Scientist: What is the starting design, and how does it sit on its target?

Colleague: The target is H/ACA ribonucleoprotein complex subunit 2 from Trypanosoma cruzi: MTAEISEKAFPLAGDRLTQTILDLVQEASNAKMIKKGANEATKALNRGIADLIVLAGDTNPIEILLHLPLLCEDKNVPYVFVPSKTALGRAAQVSRNAVALAILQSENSPVSAKVQAVKLEIERLL

The starting design is a 64-residue helical minibinder: SIEKYVELFYEFLEKAESGEFTRLFQREFRREYREKKKGLSEEEFREFLQEVFEKAFKRYEEQQ

Structure prediction before any mutation:
Amino acid sequence: MTAEISEKAFPLAGDRLTQTILDLVQEASNAKMIKKGANEATKALNRGIADLIVLAGDTNPIEILLHLPLLCEDKNVPYVFVPSKTALGRAAQVSRNAVALAILQSENSPVSAKVQAVKLEIERLL
Amino acid sequence: SIEKYVELFYEFLEKAESGEFTRLFQREFRREYREKKKGLSEEEFREFLQEVFEKAFKRYEEQQ
Repeated sequence: MTAEISEKAFPLAGDRLTQTILDLVQEASNAKMIKKGANEATKALNRGIADLIVLAGDTNPIEILLHLPLLCEDKNVPYVFVPSKTALGRAAQVSRNAVALAILQSENSPVSAKVQAVKLEIERLL
Repeated sequence: SIEKYVELFYEFLEKAESGEFTRLFQREFRREYREKKKGLSEEEFREFLQEVFEKAFKRYEEQQ
């Protein structure tokens, strides 16, 4: 079986935006500004502290992520799929795959400017 | 609950027979849902999804 990207993974970042997002995730991880996992991302959204949600489009089964897009729409938080859970896990500095994470809100961090740029790029996918 | 909304949303996506239509439906949903009053009942959300599905289908046919 190949690790195909689900059609339900919308919006999906292209190659350049994916690299920008992965670099951002790594910077946010270094700054301890991420919550890893679908449950932790859900909590961050419900608590109003999430600034960006990143999901992996090759998650199997992808249904474990599918509440997050709708919750993000309800909370007006941008979200995006990247193609590879392996790449996302590496960027988040975990030893295994990462299928979902939240980048947290912050003031005046070097991460916040890049999150703003990524938000604009995500809107251009729509 | 959000779980029921998720079930309904992806029930409609399973009806999509092509990747192009799947993307059109998801894009149209995002546009329409941003404007929709939140707190819909399950039946109201189903009706909303049906309307979005029909709009996406009309756009899909026009592009063929």

Every structure and outcome here is a model's prediction, with no binding measurements behind it. The binder's first helix lies against target Lys8, Leu66, His67 and Leu70. Its second runs from target Glu7 and Phe10 across Leu70 to Glu73, Asp74, Glu123 and the terminal Leu126.

Scientist: What happens with binder arginine 27 to glutamate?

Colleague: It is computed to be unfavorable. Arg27 rests on target Phe10 and hydrogen-bonds to the backbone of Leu126. With glutamate, the model cannot place the binder reliably, perhaps because an acid suits the target's carboxyl end poorly.

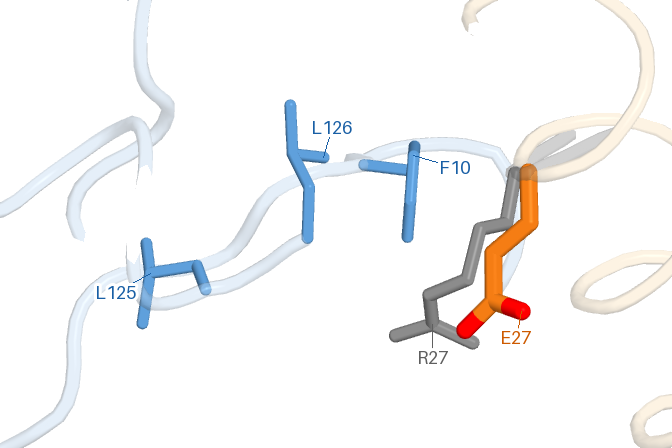
Arginine 27 to glutamate near target Phe10, Leu125 and Leu126, with the old side chain gray, the new one orange and target residues blue. These views use one predicted model apiece and draw its polar contacts as dashes; the description keeps to bonds found in a majority of the models.

Scientist: And glutamate 14 to arginine with arginine 30 to lysine?

Colleague: The pair performs about the same in silico. Position 14 loses its salt bridge to target Lys8. Lys30 keeps arginine's bridge to target Glu73 and contact with Leu126, and adds a hydrogen bond to Tyr79. Neither substitution is kept.

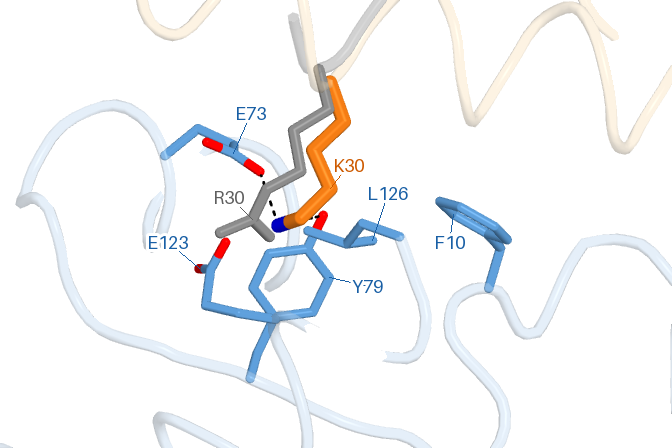
Arginine 30 to lysine among target Phe10, Glu73, Tyr79, Glu123 and Leu126.

Scientist: What about leucine 13 to phenylalanine?

Colleague: It is computed to be neutral. Leu13 only grazes target Lys8, while the larger ring lies against Glu7 and Lys8. Binder Arg27 gains a backbone hydrogen bond but leaves target Phe10.

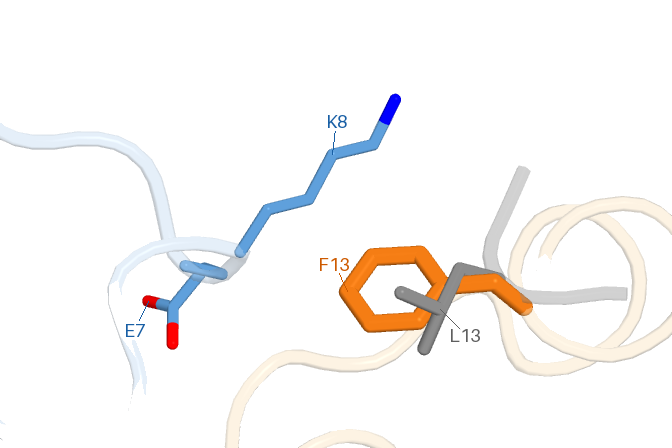
Leucine 13 to phenylalanine beside target Glu7 and Lys8.

Scientist: Glutamine 26 to tyrosine, together with phenylalanine 29 to leucine?

Colleague: That candidate is less likely to bind, by the model. Gln26 hydrogen-bonds to the backbone of target Glu7 and touches Phe10, while binder Phe29 covers target Leu70. With both replaced, the binder's placement becomes uncertain, and either could be responsible.

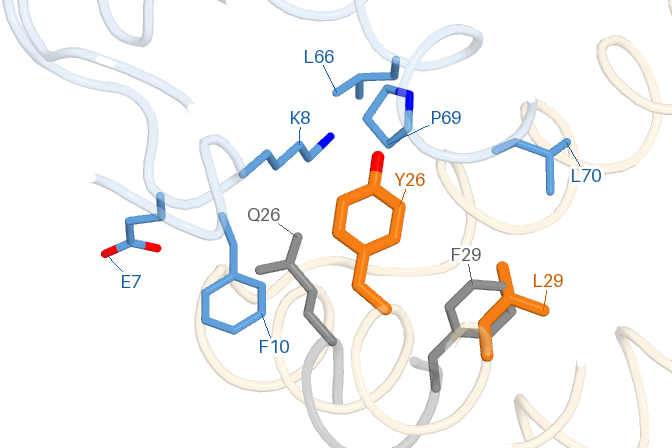
Glutamine 26 to tyrosine and phenylalanine 29 to leucine near target Glu7, Phe10 and Leu70.

Scientist: How about glycine 19 to asparagine with threonine 22 to isoleucine?

Colleague: The prediction hardly moves. Asn19 leans on target Glu7, which glycine scarcely reaches, and Ile22 touches it as threonine does. Extra contact there brings no evident benefit.

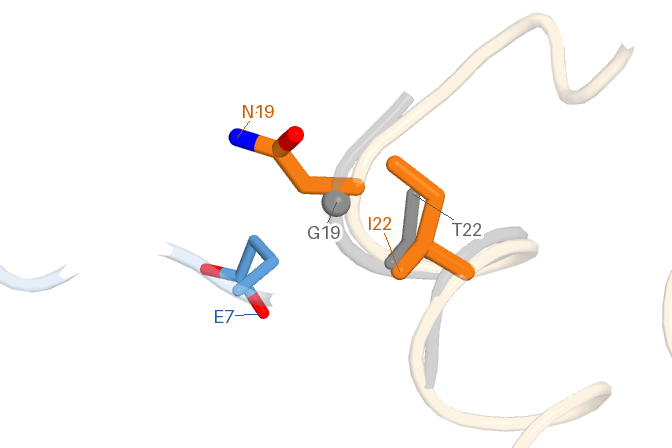
Glycine 19 to asparagine and threonine 22 to isoleucine beside target Glu7.

Scientist: Arginine 34 to valine?

Colleague: It underperforms in silico. Arg34 forms a salt bridge with target Glu123, which short, uncharged valine cannot replace. No dependable arrangement emerges, suggesting that this charge pair helps position the binder.

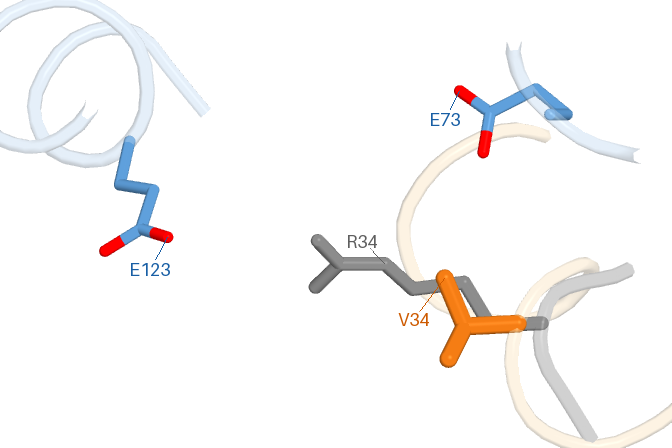
Arginine 34 to valine near target Glu73 and Glu123.

Scientist: What does phenylalanine 29 to leucine do alone?

Colleague: It comes out even in silico, although leucine loses steady contact with target Leu70. That points to Tyr26, alone or in combination, as the trouble in the earlier pair. The starting design remains the current lead.

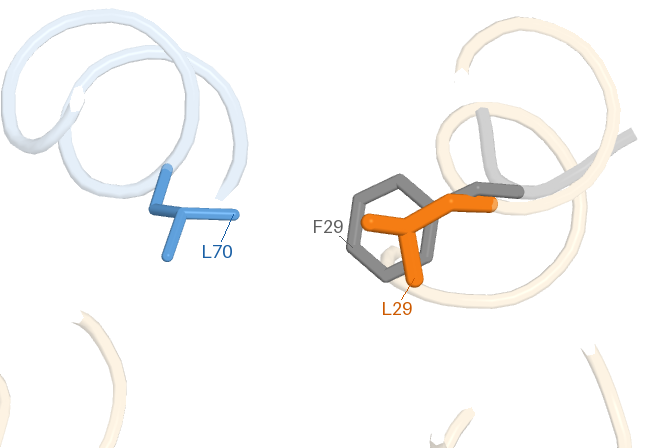
Phenylalanine 29 to leucine beside target Leu70.

Scientist: And isoleucine 2 to phenylalanine with phenylalanine 21 to leucine?

Colleague: This candidate outperforms in silico and becomes the current lead. Ile2 touches target Leu70, whereas Phe2 spans Leu70 and Leu71, a greasy patch suited to a ring. Position 21 has no lasting target contact either way, but neither substitution can be credited separately.

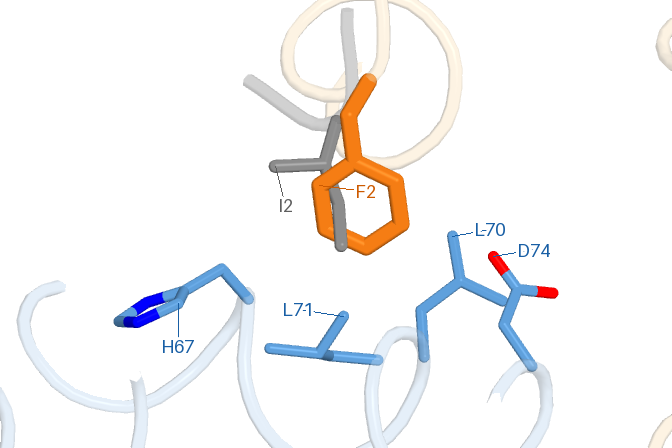
Isoleucine 2 to phenylalanine near target His67, Leu70, Leu71 and Asp74.

Scientist: What if that position then goes from phenylalanine 2 to glutamine?

Colleague: It is computed to be neutral, so Phe2 stays. Glutamine merely brushes target His67 and Leu71, while binder Phe9 regains contact with Leu70. The ring's packing therefore seems an incomplete explanation for the previous gain.

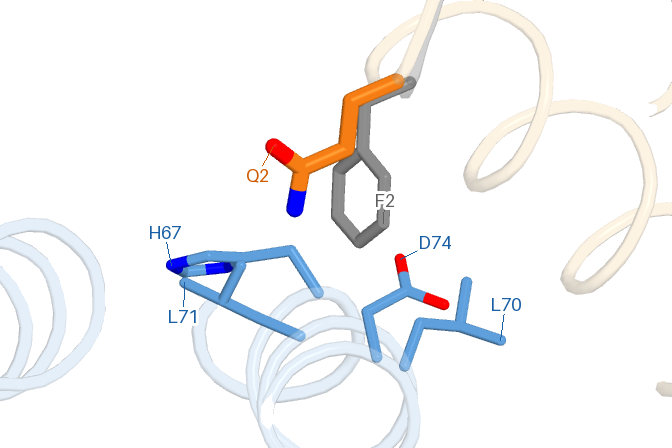
Phenylalanine 2 to glutamine near target His67, Leu70, Leu71 and Asp74.

Scientist: Arginine 30 to isoleucine?

Colleague: It is computed to be strongly favorable and joins the current lead. Arg30 bridges to target Glu73 and lies against Tyr79 and Leu126. Isoleucine gives up the bridge and nestles against target Phe10 and Leu126, while binder Tyr10 gains hydrogen bonds to target Lys8 and Glu63. A compact hydrophobic side chain probably suits this spot better than charged arginine or lysine.

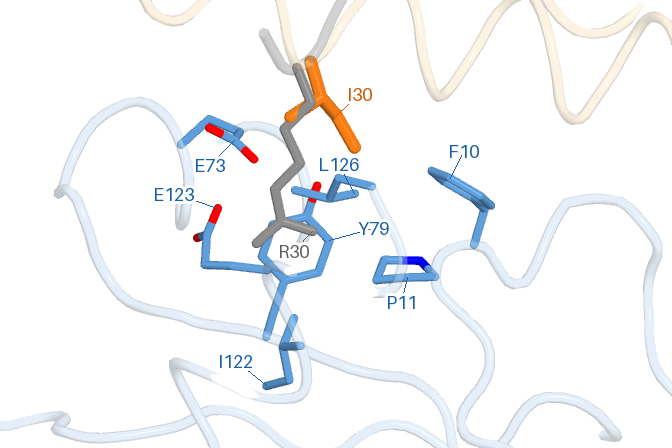
Arginine 30 to isoleucine among target Phe10, Glu73, Tyr79 and Leu126.

Scientist: How does glutamine 26 to arginine fare?

Colleague: It is far less likely to bind, by the model. In the current lead, Gln26 hydrogen-bonds to the backbone of target Lys8 and touches Lys8 and Phe10. Arginine keeps that bond and adds another to Phe10's backbone, but binder Tyr10 and Arg31 lose their hydrogen bonds to target Lys8 and Leu126, respectively. Like tyrosine, it may be too bulky here.

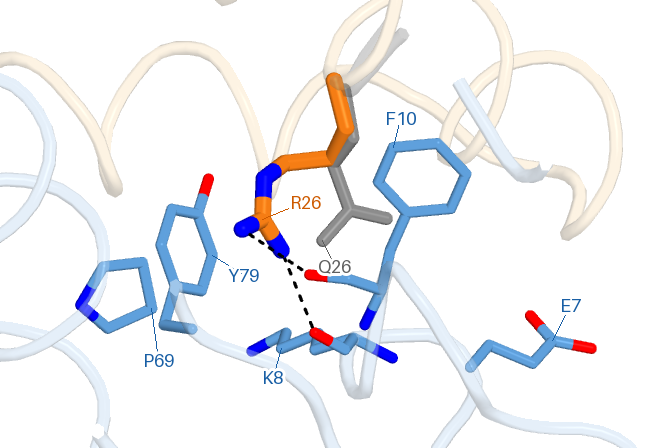
Glutamine 26 to arginine near target Glu7, Lys8 and Phe10.

Scientist: Arginine 31 to glutamate with arginine 34 to methionine?

Colleague: The pair underperforms heavily in silico. Arg31 hydrogen-bonds to the backbone of target Leu126, and Arg34 now bridges to both Glu73 and Glu123. Neither replacement holds a contact, and the binder sits differently. Losing positive charge opposite an acidic surface is a plausible cause.

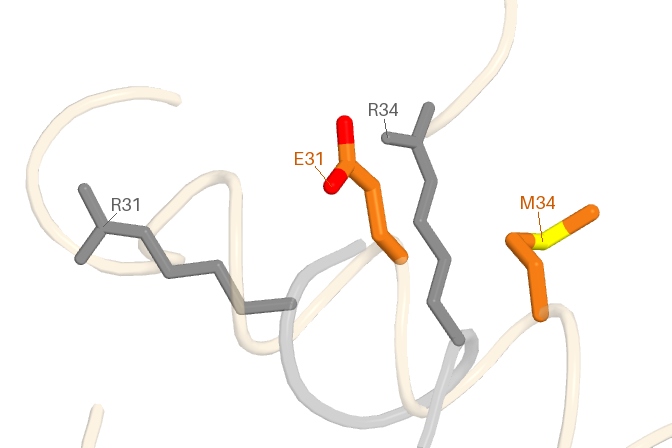
Arginine 31 to glutamate and arginine 34 to methionine, with the old binder laid onto the new pose.

Scientist: What about glutamate 62 to alanine?

Colleague: It makes no real difference in silico. This position, on the binder's third helix, has no persistent target contact with either side chain.

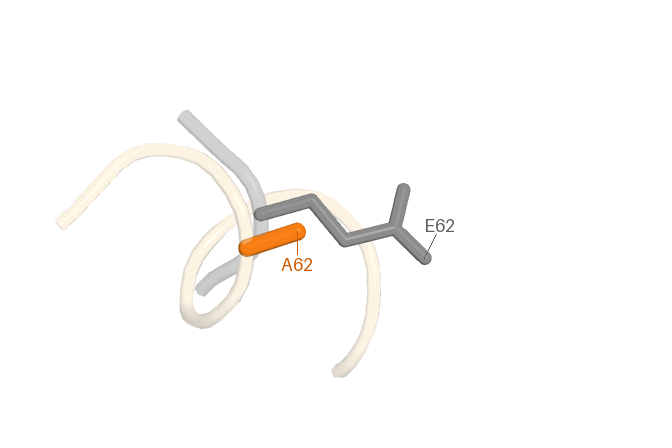
Glutamate 62 to alanine, with no target residue close enough to draw.

Scientist: And phenylalanine 9 to tyrosine?

Colleague: The computed result is a tie. Tyrosine reaches target Leu70, which Phe9 no longer steadily touches, but binder Tyr10 loses its hydrogen bond to target Lys8. Phe9 stays.

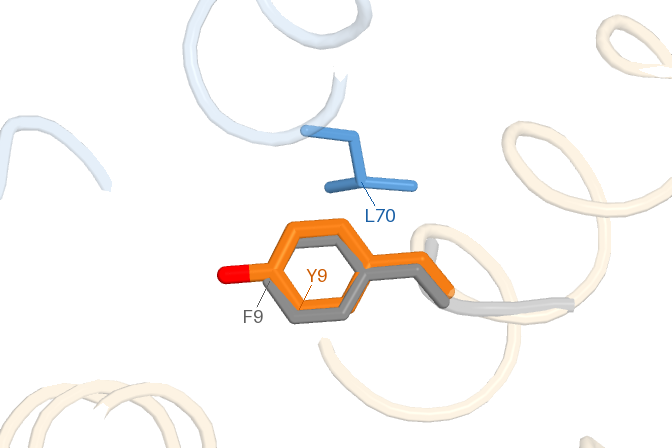
Phenylalanine 9 to tyrosine beside target Leu70.

Scientist: Glycine 19 to threonine with arginine 34 to methionine?

Colleague: This is computed to be strongly unfavorable. Gly19 only skims target Glu7, whereas Arg34 pairs with Glu73 and Glu123, and the altered binder finds no trustworthy placement. Thr19 may contribute, but every candidate lacking Arg34 has fallen behind, which implicates the lost salt bridges.

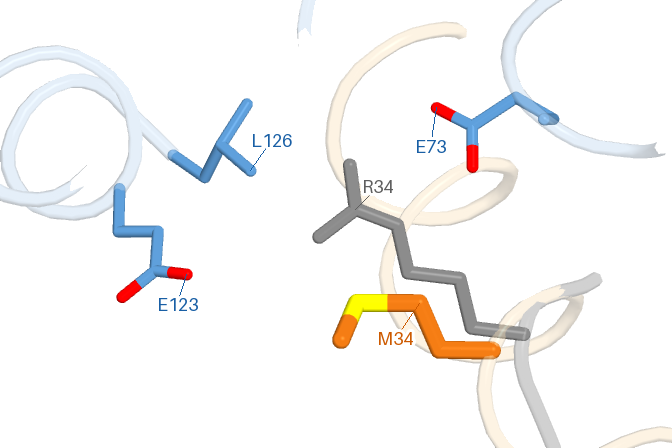
Arginine 34 to methionine near target Glu73, Glu123 and Leu126.

Scientist: Threonine 22 to isoleucine by itself?

Colleague: It matches the current lead in silico and is not kept. Both side chains rest against target Glu7 and Lys8, so threonine's hydroxyl appears dispensable.

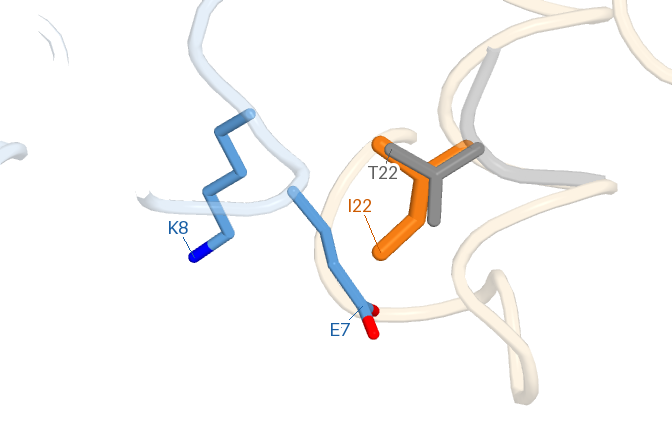
Threonine 22 to isoleucine beside target Glu7 and Lys8.

Scientist: And tyrosine 10 to lysine?

Colleague: That candidate is more likely to bind, by the model, and takes over as the current lead. Tyr10 hydrogen-bonds to target Lys8 and Glu63 and touches Leu66. Lysine keeps the Leu66 contact and hydrogen-bonds to Glu63's backbone. Its charge may suit that acidic neighbor, but no salt bridge appears, so the contacts do not fully explain the gain.

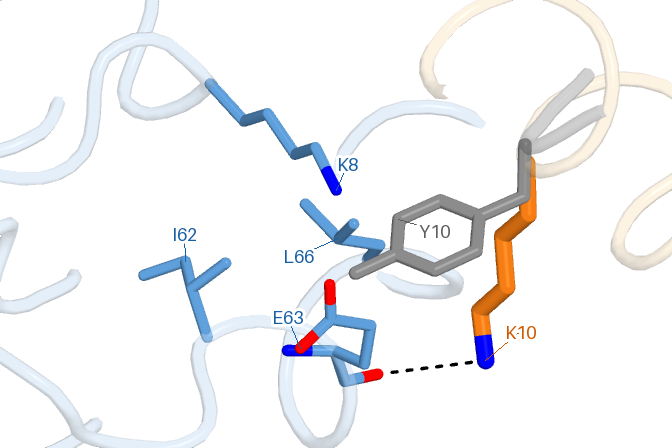
Tyrosine 10 to lysine near target Lys8, Ile62, Glu63 and Leu66.

Scientist: Which design comes out best overall?

Colleague: The one carrying Phe2, Lys10, Leu21 and Ile30: SFEKYVELFKEFLEKAESGELTRLFQREFIREYREKKKGLSEEEFREFLQEVFEKAFKRYEEQQ

It far outperforms the starting design in silico, with a confidently predicted interface.

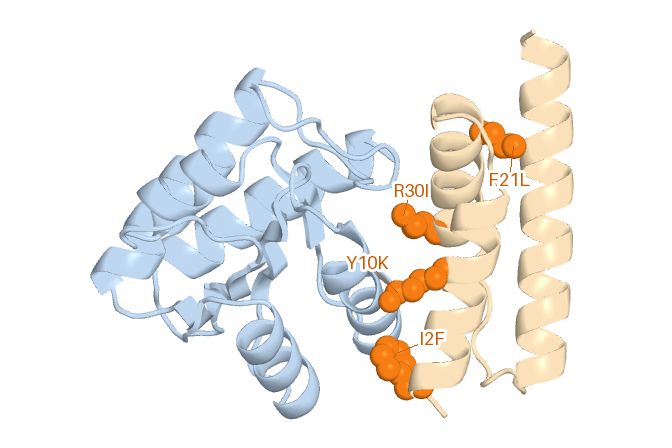
The whole final complex, target pale blue and binder pale orange, with side chains that differ from the start as orange spheres.

Scientist: So what does this target want from a binder?

Colleague: The predictions favor a compact hydrophobic residue at binder position 30, against target Phe10 and Leu126, with arginines around it: Arg27 and Arg31 at the backbone of the target's tail, and Arg34 at Glu73 and Glu123. They favor glutamine at 26, bonded to target Lys8's backbone, and lysine at 10, by target Glu63 and Leu66. Binder Phe2, Phe29 and Tyr33 cover target Leu70, although positions 2 and 29 each tolerate a smaller residue.

They disfavor an acid at 27, bulky replacements at 26, and uncharged residues at 34. An acid at 31 is also suspect, though it appears only in a pair. Added contact from binder positions 9, 13 or 19 brings no predicted benefit.